User: The target is the ribosomal silencing factor RsfS from Butyrivibrio: MDKILNTIYNAIDDKKGGNTRILDISAITTISDYFIVTSGNNYNQVRAIADNVEEELLKKHGMRPERVEGYNNGEWILLDYIDYVIHVFDREQRLFYDIERIWSDGKEIEVK

The starting nanobody, numbered sequentially rather than by an antibody scheme, is: EVQLVESGGGLVQAGGSLRLSCVASGIRASLDFMAWYRQPPGNERDWVATIVGDSTTYADSVKGRFTVSRDNAKNTLYLQMNSLEPEDTATYYCWDILFDIWGQGTLVTVSS

Advisor: All structures here, and every verdict on whether binding rises, falls or holds, come from computation rather than measurement.

User: What does R28T+L98I do to the binder?

Advisor: R28, in CDR1, forms a salt bridge with target D80 and hydrogen bonds to the backbone of target I31 and I82. L98, in CDR3, rests against target I25, I31, F35 and V85, and its backbone bonds to H87. Computed binding goes down, so the starting design remains the template. T28 only grazes target I31, and I98 loses F35. Threonine lacks arginine's reach and charge, a likely cost.

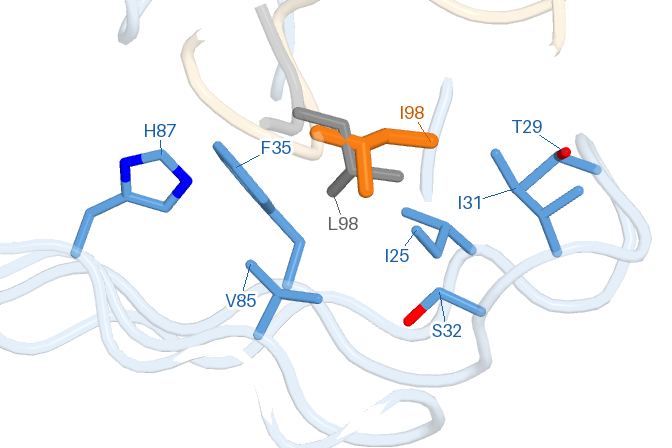
Binder mutation L98I near target I25, I31, F35 and V85, with the old side chain gray, the new one orange and target residues blue. Throughout, dashed lines are the polar contacts of just the one model drawn; the text counts only contacts that most of the models share.

User: What about I97P+F99Y, in CDR3?

Advisor: I97 touches target I102, while F99 lies against target I31 and D80 and makes a backbone hydrogen bond to R67. The variant is a poorer predicted binder and is dropped. P97 keeps its contact, but Y99 retains only target I31. Proline may constrain the loop, or the added hydroxyl may fit badly.

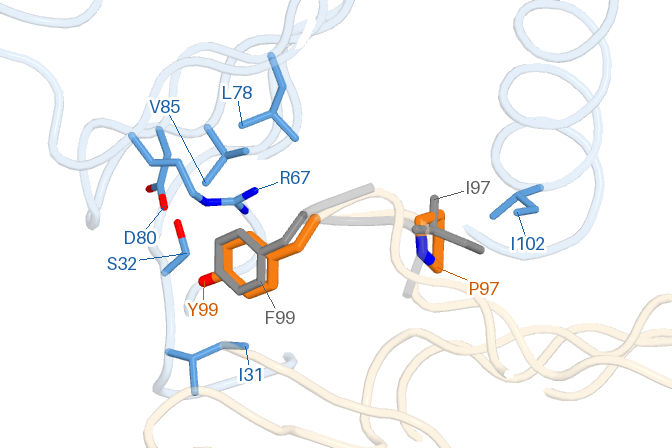
F99Y and I97P with target I31, R67, D80 and I102.

User: And F99W+D100W?

Advisor: Next to F99 and its contacts with target I31, D80 and R67, binder D100 touches only target W76. The pair is predicted to improve binding and becomes the template. W99 gives up the R67 bond but adds target V85, while W100 reaches target F35, V37, W76, H87 and I99. This largely nonpolar surface probably suits large rings better than a carboxylate, which is costly to bury.

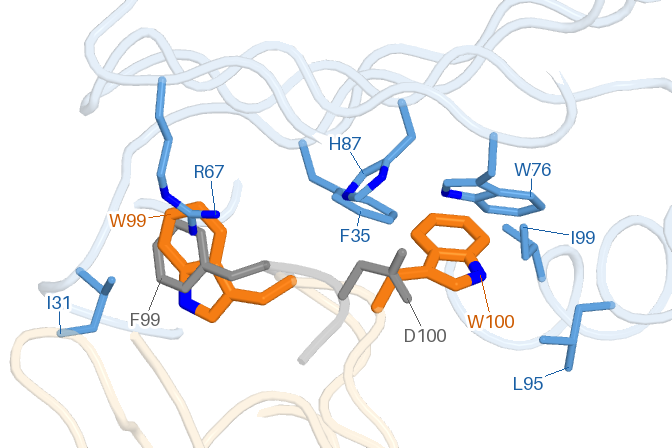
F99W and D100W with target I31, F35, W76, H87 and I99.

User: How does F33W+W100I compare?

Advisor: F33, in CDR1, meets target I25, F35 and I102, and W100 covers the patch around target W76. Computed binding goes up, and both mutations carry forward. W33 adds target L23, I28 and a hydrogen bond to D105. I100 keeps target F35, W76 and H87, and gains F89 while losing V37 and I99. The broader ring at 33 may help, and position 100 apparently need not be aromatic.

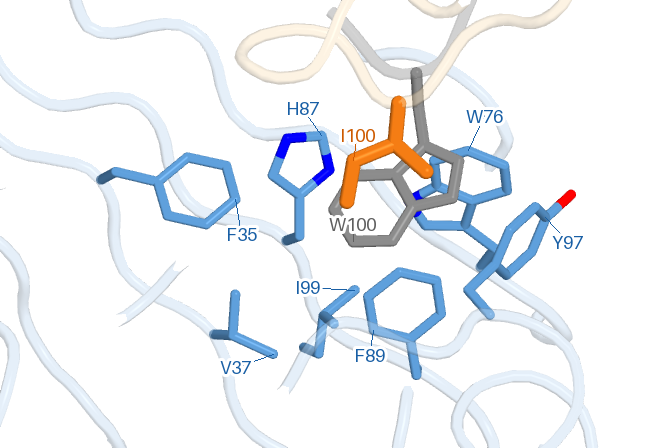
W100I with target F35, W76, H87 and F89.

User: What happens with R28K+L98R?

Advisor: R28 holds target D80 and the I31 and I82 backbone, while L98 sits against target I31 and V85. The variant is predicted to be severely damaging and is discarded. No reliable pose emerges, so explanations are tentative. Lysine keeps the charge but offers fewer hydrogen bonds, and R98 would bring a charge into nonpolar surroundings.

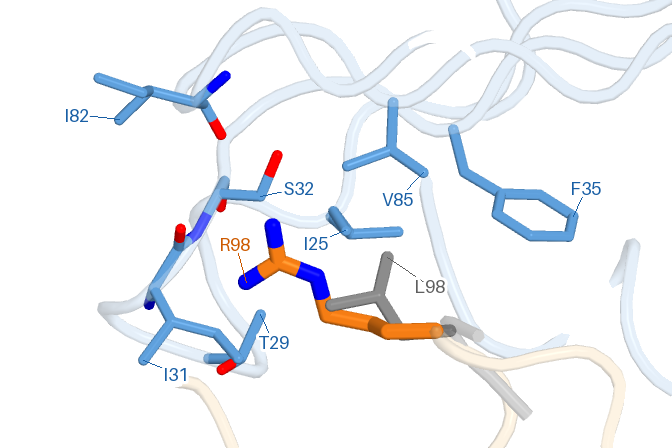
L98R, laid onto the template's pose, with target I25, I31, F35 and V85.

User: And R28L+G53T?

Advisor: R28 supplies that same polar network, and G53, in CDR2, just brushes target I28. Computed binding drops sharply, leaving the template unchanged. Again the binder cannot be placed with confidence. Leucine can form neither the salt bridge nor the side-chain hydrogen bonds, and threonine may not fit where glycine does.

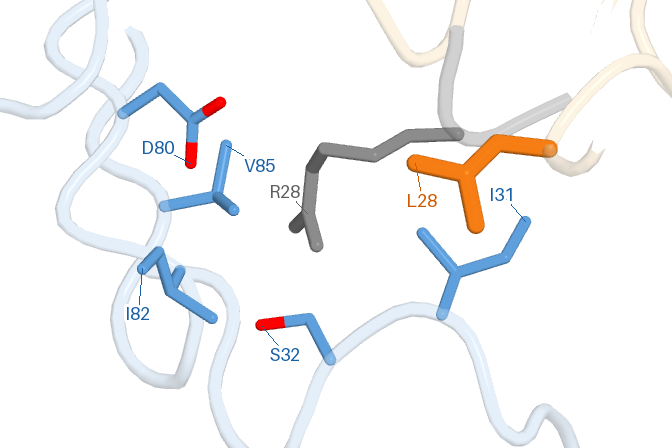
R28L with target I31, D80 and I82.

User: What does G53W+I100M give?

Advisor: G53 hardly reaches target I28, and I100 nestles among target F35, W76, H87 and F89. This is a much poorer predicted binder and is not kept. W53 meets target I28, and M100 trades F35 and F89 for L78. The pose shifts, and binder R28 loses its hydrogen bonds to the target backbone. The added bulk at 53 may displace the binder.

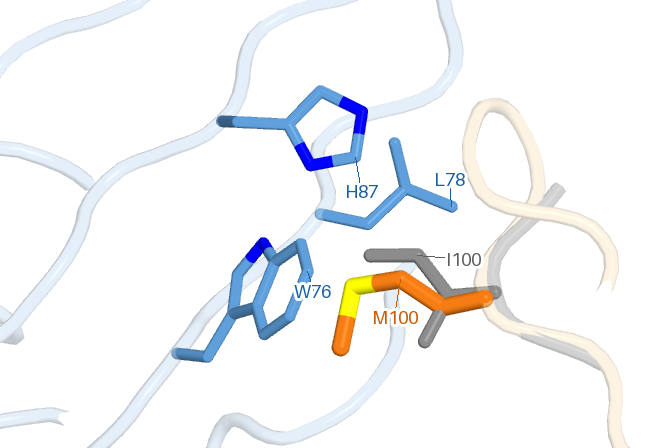
I100M with target W76, L78 and H87, the old binder laid onto the new pose.

User: How about S30L+W99R?

Advisor: S30, in CDR1, touches target I31, and W99 spans target I31, R67, L78, D80 and V85. The pair is predicted to impair binding greatly, so the template stays. L30 and R99 each contact only target I31. Arginine forms no salt bridge with target D80, so the ring's broad packing seems to be lost without compensation.

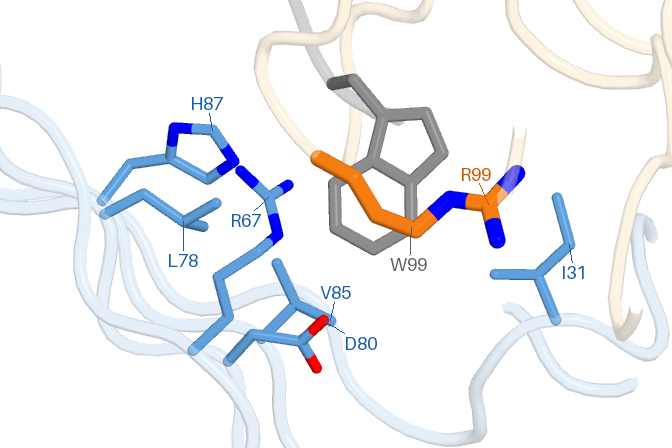
W99R with target I31, R67, L78, D80 and V85.

User: And W99E+I100W?

Advisor: These CDR3 neighbors cover adjoining target patches, W99 around I31 and D80, and I100 around W76 and F89. Computed binding falls steeply, and neither mutation is kept. E99 makes a backbone bond to target R67 but loses the packing and sits near the like-charged D80. W100 touches target W76, H87, F89 and L95. Since W100 appears in an earlier template, glutamate is the likelier cause.

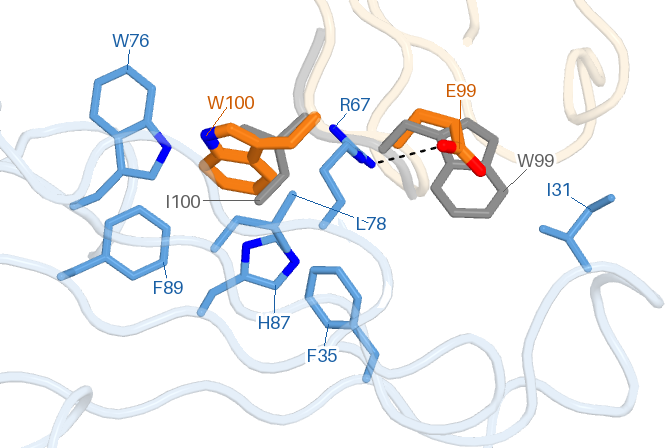
I100W and W99E with target R67, W76, H87 and F89, the old binder laid onto the new pose.

User: What about R28F+L98W?

Advisor: R28 pairs with target D80 and the nearby backbone, and L98 lies against target I31 and V85. The variant is a far poorer predicted binder and is set aside. It yields no dependable pose. Plausibly, phenylalanine forfeits the polar network and tryptophan overfills the space at 98.

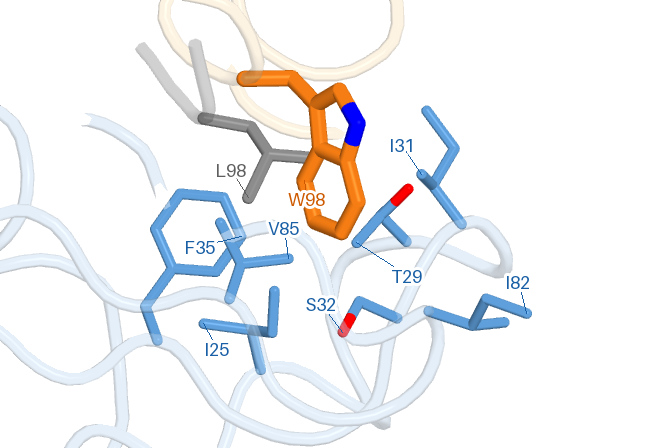
L98W with target I25, I31, F35 and V85.

User: What does V52I+G53L do in CDR2?

Advisor: V52 contacts target I28 and D105, while G53 skims I28. Computed binding goes down, so the template holds. I52 reaches target I28, K107 and I109, and L53 leans on I28, but binder R28 loses its hydrogen bonds to the target backbone. Extra bulk here may gain local contact at the expense of CDR1's fit.

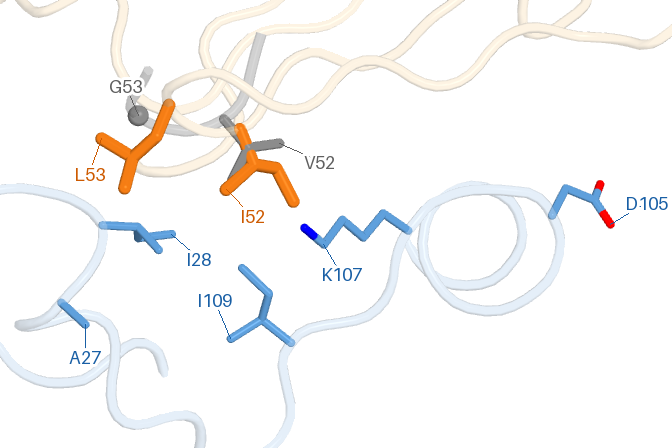
V52I and G53L with target I28, D105, K107 and I109.

User: And T57S+L98I?

Advisor: T57, in CDR2, has no lasting target contact. L98 touches target I31 and V85, with its backbone bonded to H87. The pair is predicted to be advantageous and becomes the template. S57 stays off the target, while I98 keeps the H87 bond and moves its packing to target T29. Binder framework residue Y37 gains target I102 and a bond to the D98 backbone, although W33 loses its bond to target D105. A subtle reseating may explain the gain. L98I also appears in the first variant, so its partner mutation or background probably matters.

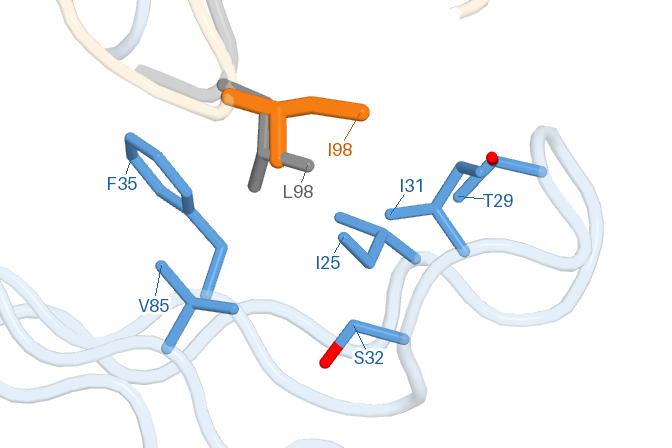
L98I with target T29, I31 and V85.

User: How does S30N+I97V fare?

Advisor: S30 rests on target I31, and I97 on target I102. The variant is predicted to impair binding and is dropped. Both new residues keep those partners, while binder R28 stops packing against target I31 and binder I98 gains I25. These small differences do not clearly explain the result.

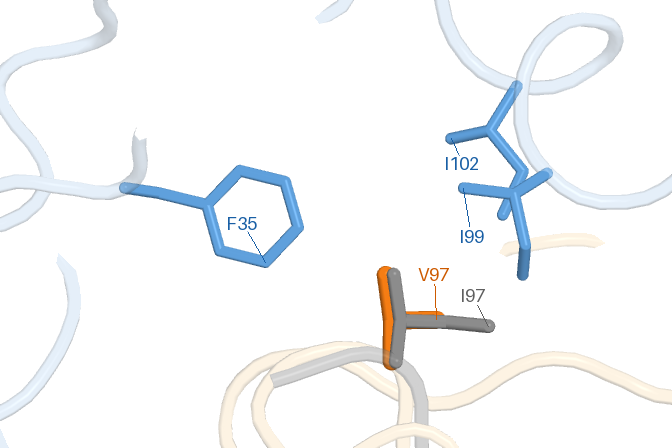
I97V with target F35, I99 and I102.

User: What about W99F+I100N?

Advisor: W99 covers target I31, L78, D80 and V85, and I100 meets target W76, H87, F89, L95 and I99. Computed binding declines, and the template stands. F99 keeps only target I31 and V85, and N100 only W76. A smaller ring and a polar amide probably leave this hydrophobic surface poorly covered.

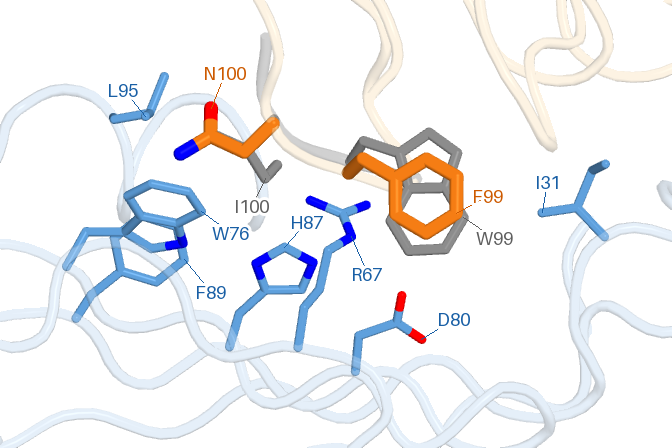
W99F and I100N with target I31, W76, D80, H87, F89 and L95.

User: And R28S+D32Q, in CDR1?

Advisor: R28 engages target I31, D80 and I82, while D32 touches target I28 and hydrogen-bonds to T29. This is a poorer predicted binder and is not carried forward. S28 scarcely reaches target I31, and Q32 keeps the packing but loses the hydrogen bond. Polar links vanish at both positions, and either loss could matter.

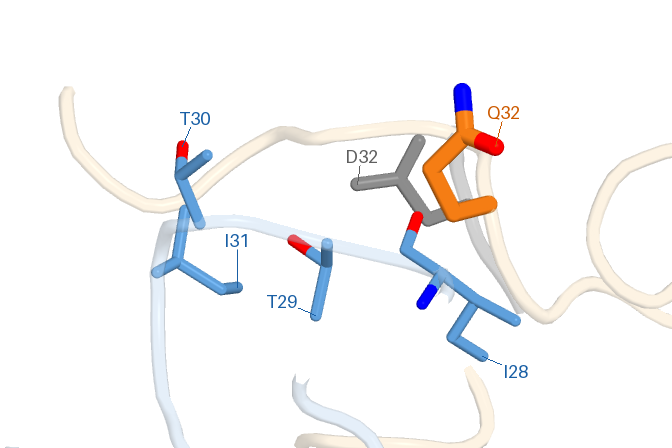
D32Q with target I28, T29 and T30.

User: What does V52T+G53M do?

Advisor: V52 lies against target I28, which G53 only grazes. The pair is predicted to be very damaging, so the template is retained. T52 adds target D105, and M53 contacts target I28, T29 and T30, with a backbone bond to I28. Elsewhere, binder Y37 loses target I102 and binder R45 loses its bond to target R94. The CDR2 gains may pull the framework out of place.

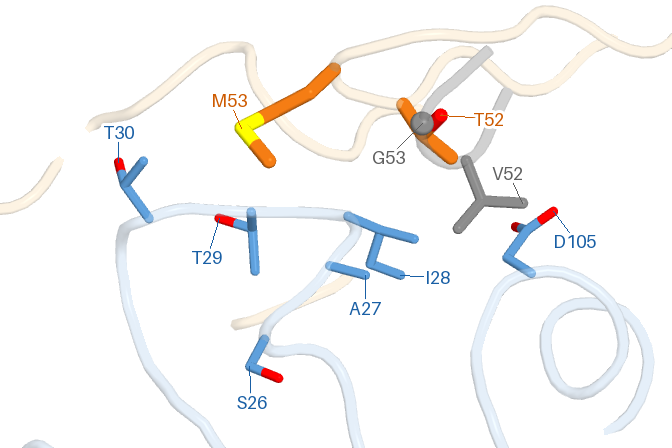
G53M and V52T with target I28, T29, T30 and D105.

User: And R28N+S57T?

Advisor: R28 bonds to target D80 and the I31 and I82 backbone, whereas S57 has no steady partner. Computed binding goes down, and the template is unchanged. N28 only brushes target I31, R67 and D80, and T57 remains off the target. Binder Y37 and R45 also lose contacts. Asparagine is probably too short, and lacks the charge, to replace arginine.

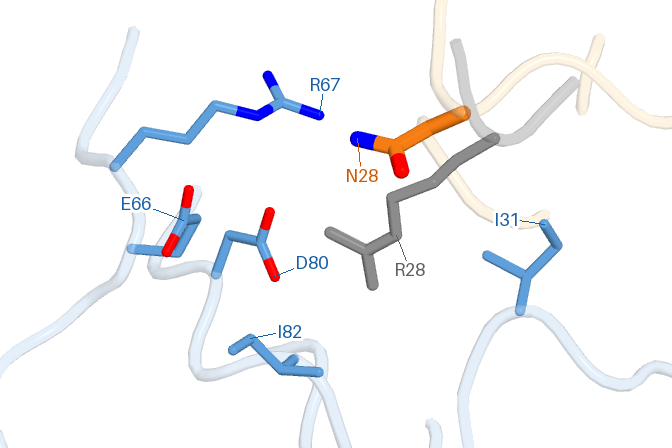
R28N with target I31, R67, D80 and I82.

User: What about V52E+I98L?

Advisor: V52 touches target I28, and I98 touches target T29 and bonds through its backbone to H87. The variant is predicted to impair binding and is not kept. E52 still meets target I28, and L98 keeps the H87 bond but shifts to target I31, S32 and V85. Binder W33 loses target I102. A charge beside a nonpolar residue may be unfavorable, though the return to leucine could also contribute.

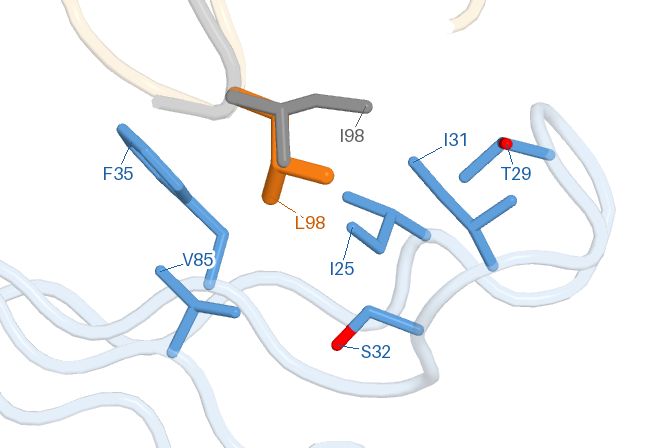
I98L with target T29, I31, S32 and V85.

User: Which design is best overall?

Advisor: The template carrying F33W+T57S+L98I+F99W+D100I is a far better predicted binder than the start, and its interface is modelled with confidence: EVQLVESGGGLVQAGGSLRLSCVASGIRASLDWMAWYRQPPGNERDWVATIVGDSTSYADSVKGRFTVSRDNAKNTLYLQMNSLEPEDTATYYCWDIIWIIWGQGTLVTVSS

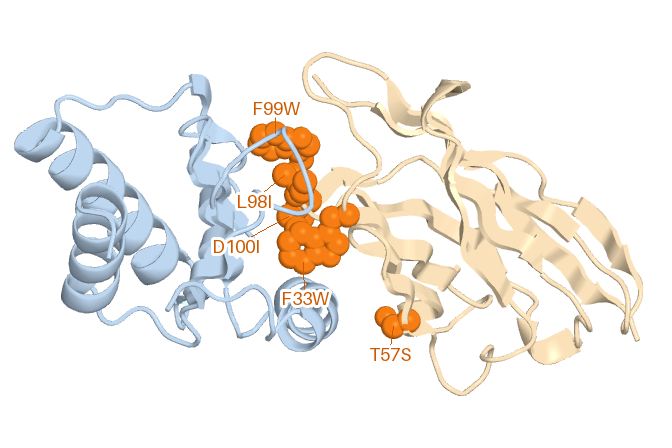
The final complex, with the target pale blue, the binder pale orange and side chains that differ from the start as orange spheres.

User: What does this target want from a binder?

Advisor: The predictions favor broad hydrophobic coverage with a polar anchor, though mutations come in pairs, so individual roles are inferred. In CDR3, they favor tryptophan at 99 over target I31, L78 and V85, and a nonpolar residue such as isoleucine at 100 against target W76, H87 and F89. Position 98 suits a medium aliphatic side chain, its backbone bonded to target H87.

In CDR1, they favor tryptophan at 33 against target I25, F35 and I102, aspartate at 32 for target T29, and arginine at 28 for target D80 and the nearby backbone. Binder framework residues Y37, E44, R45 and W47 add contacts along the target's helical stretch from R94 to I102.

The changes to avoid, all found only in poorer predicted binders, are replacing binder R28, enlarging G53, putting a charge at 99, and putting arginine or tryptophan at 98.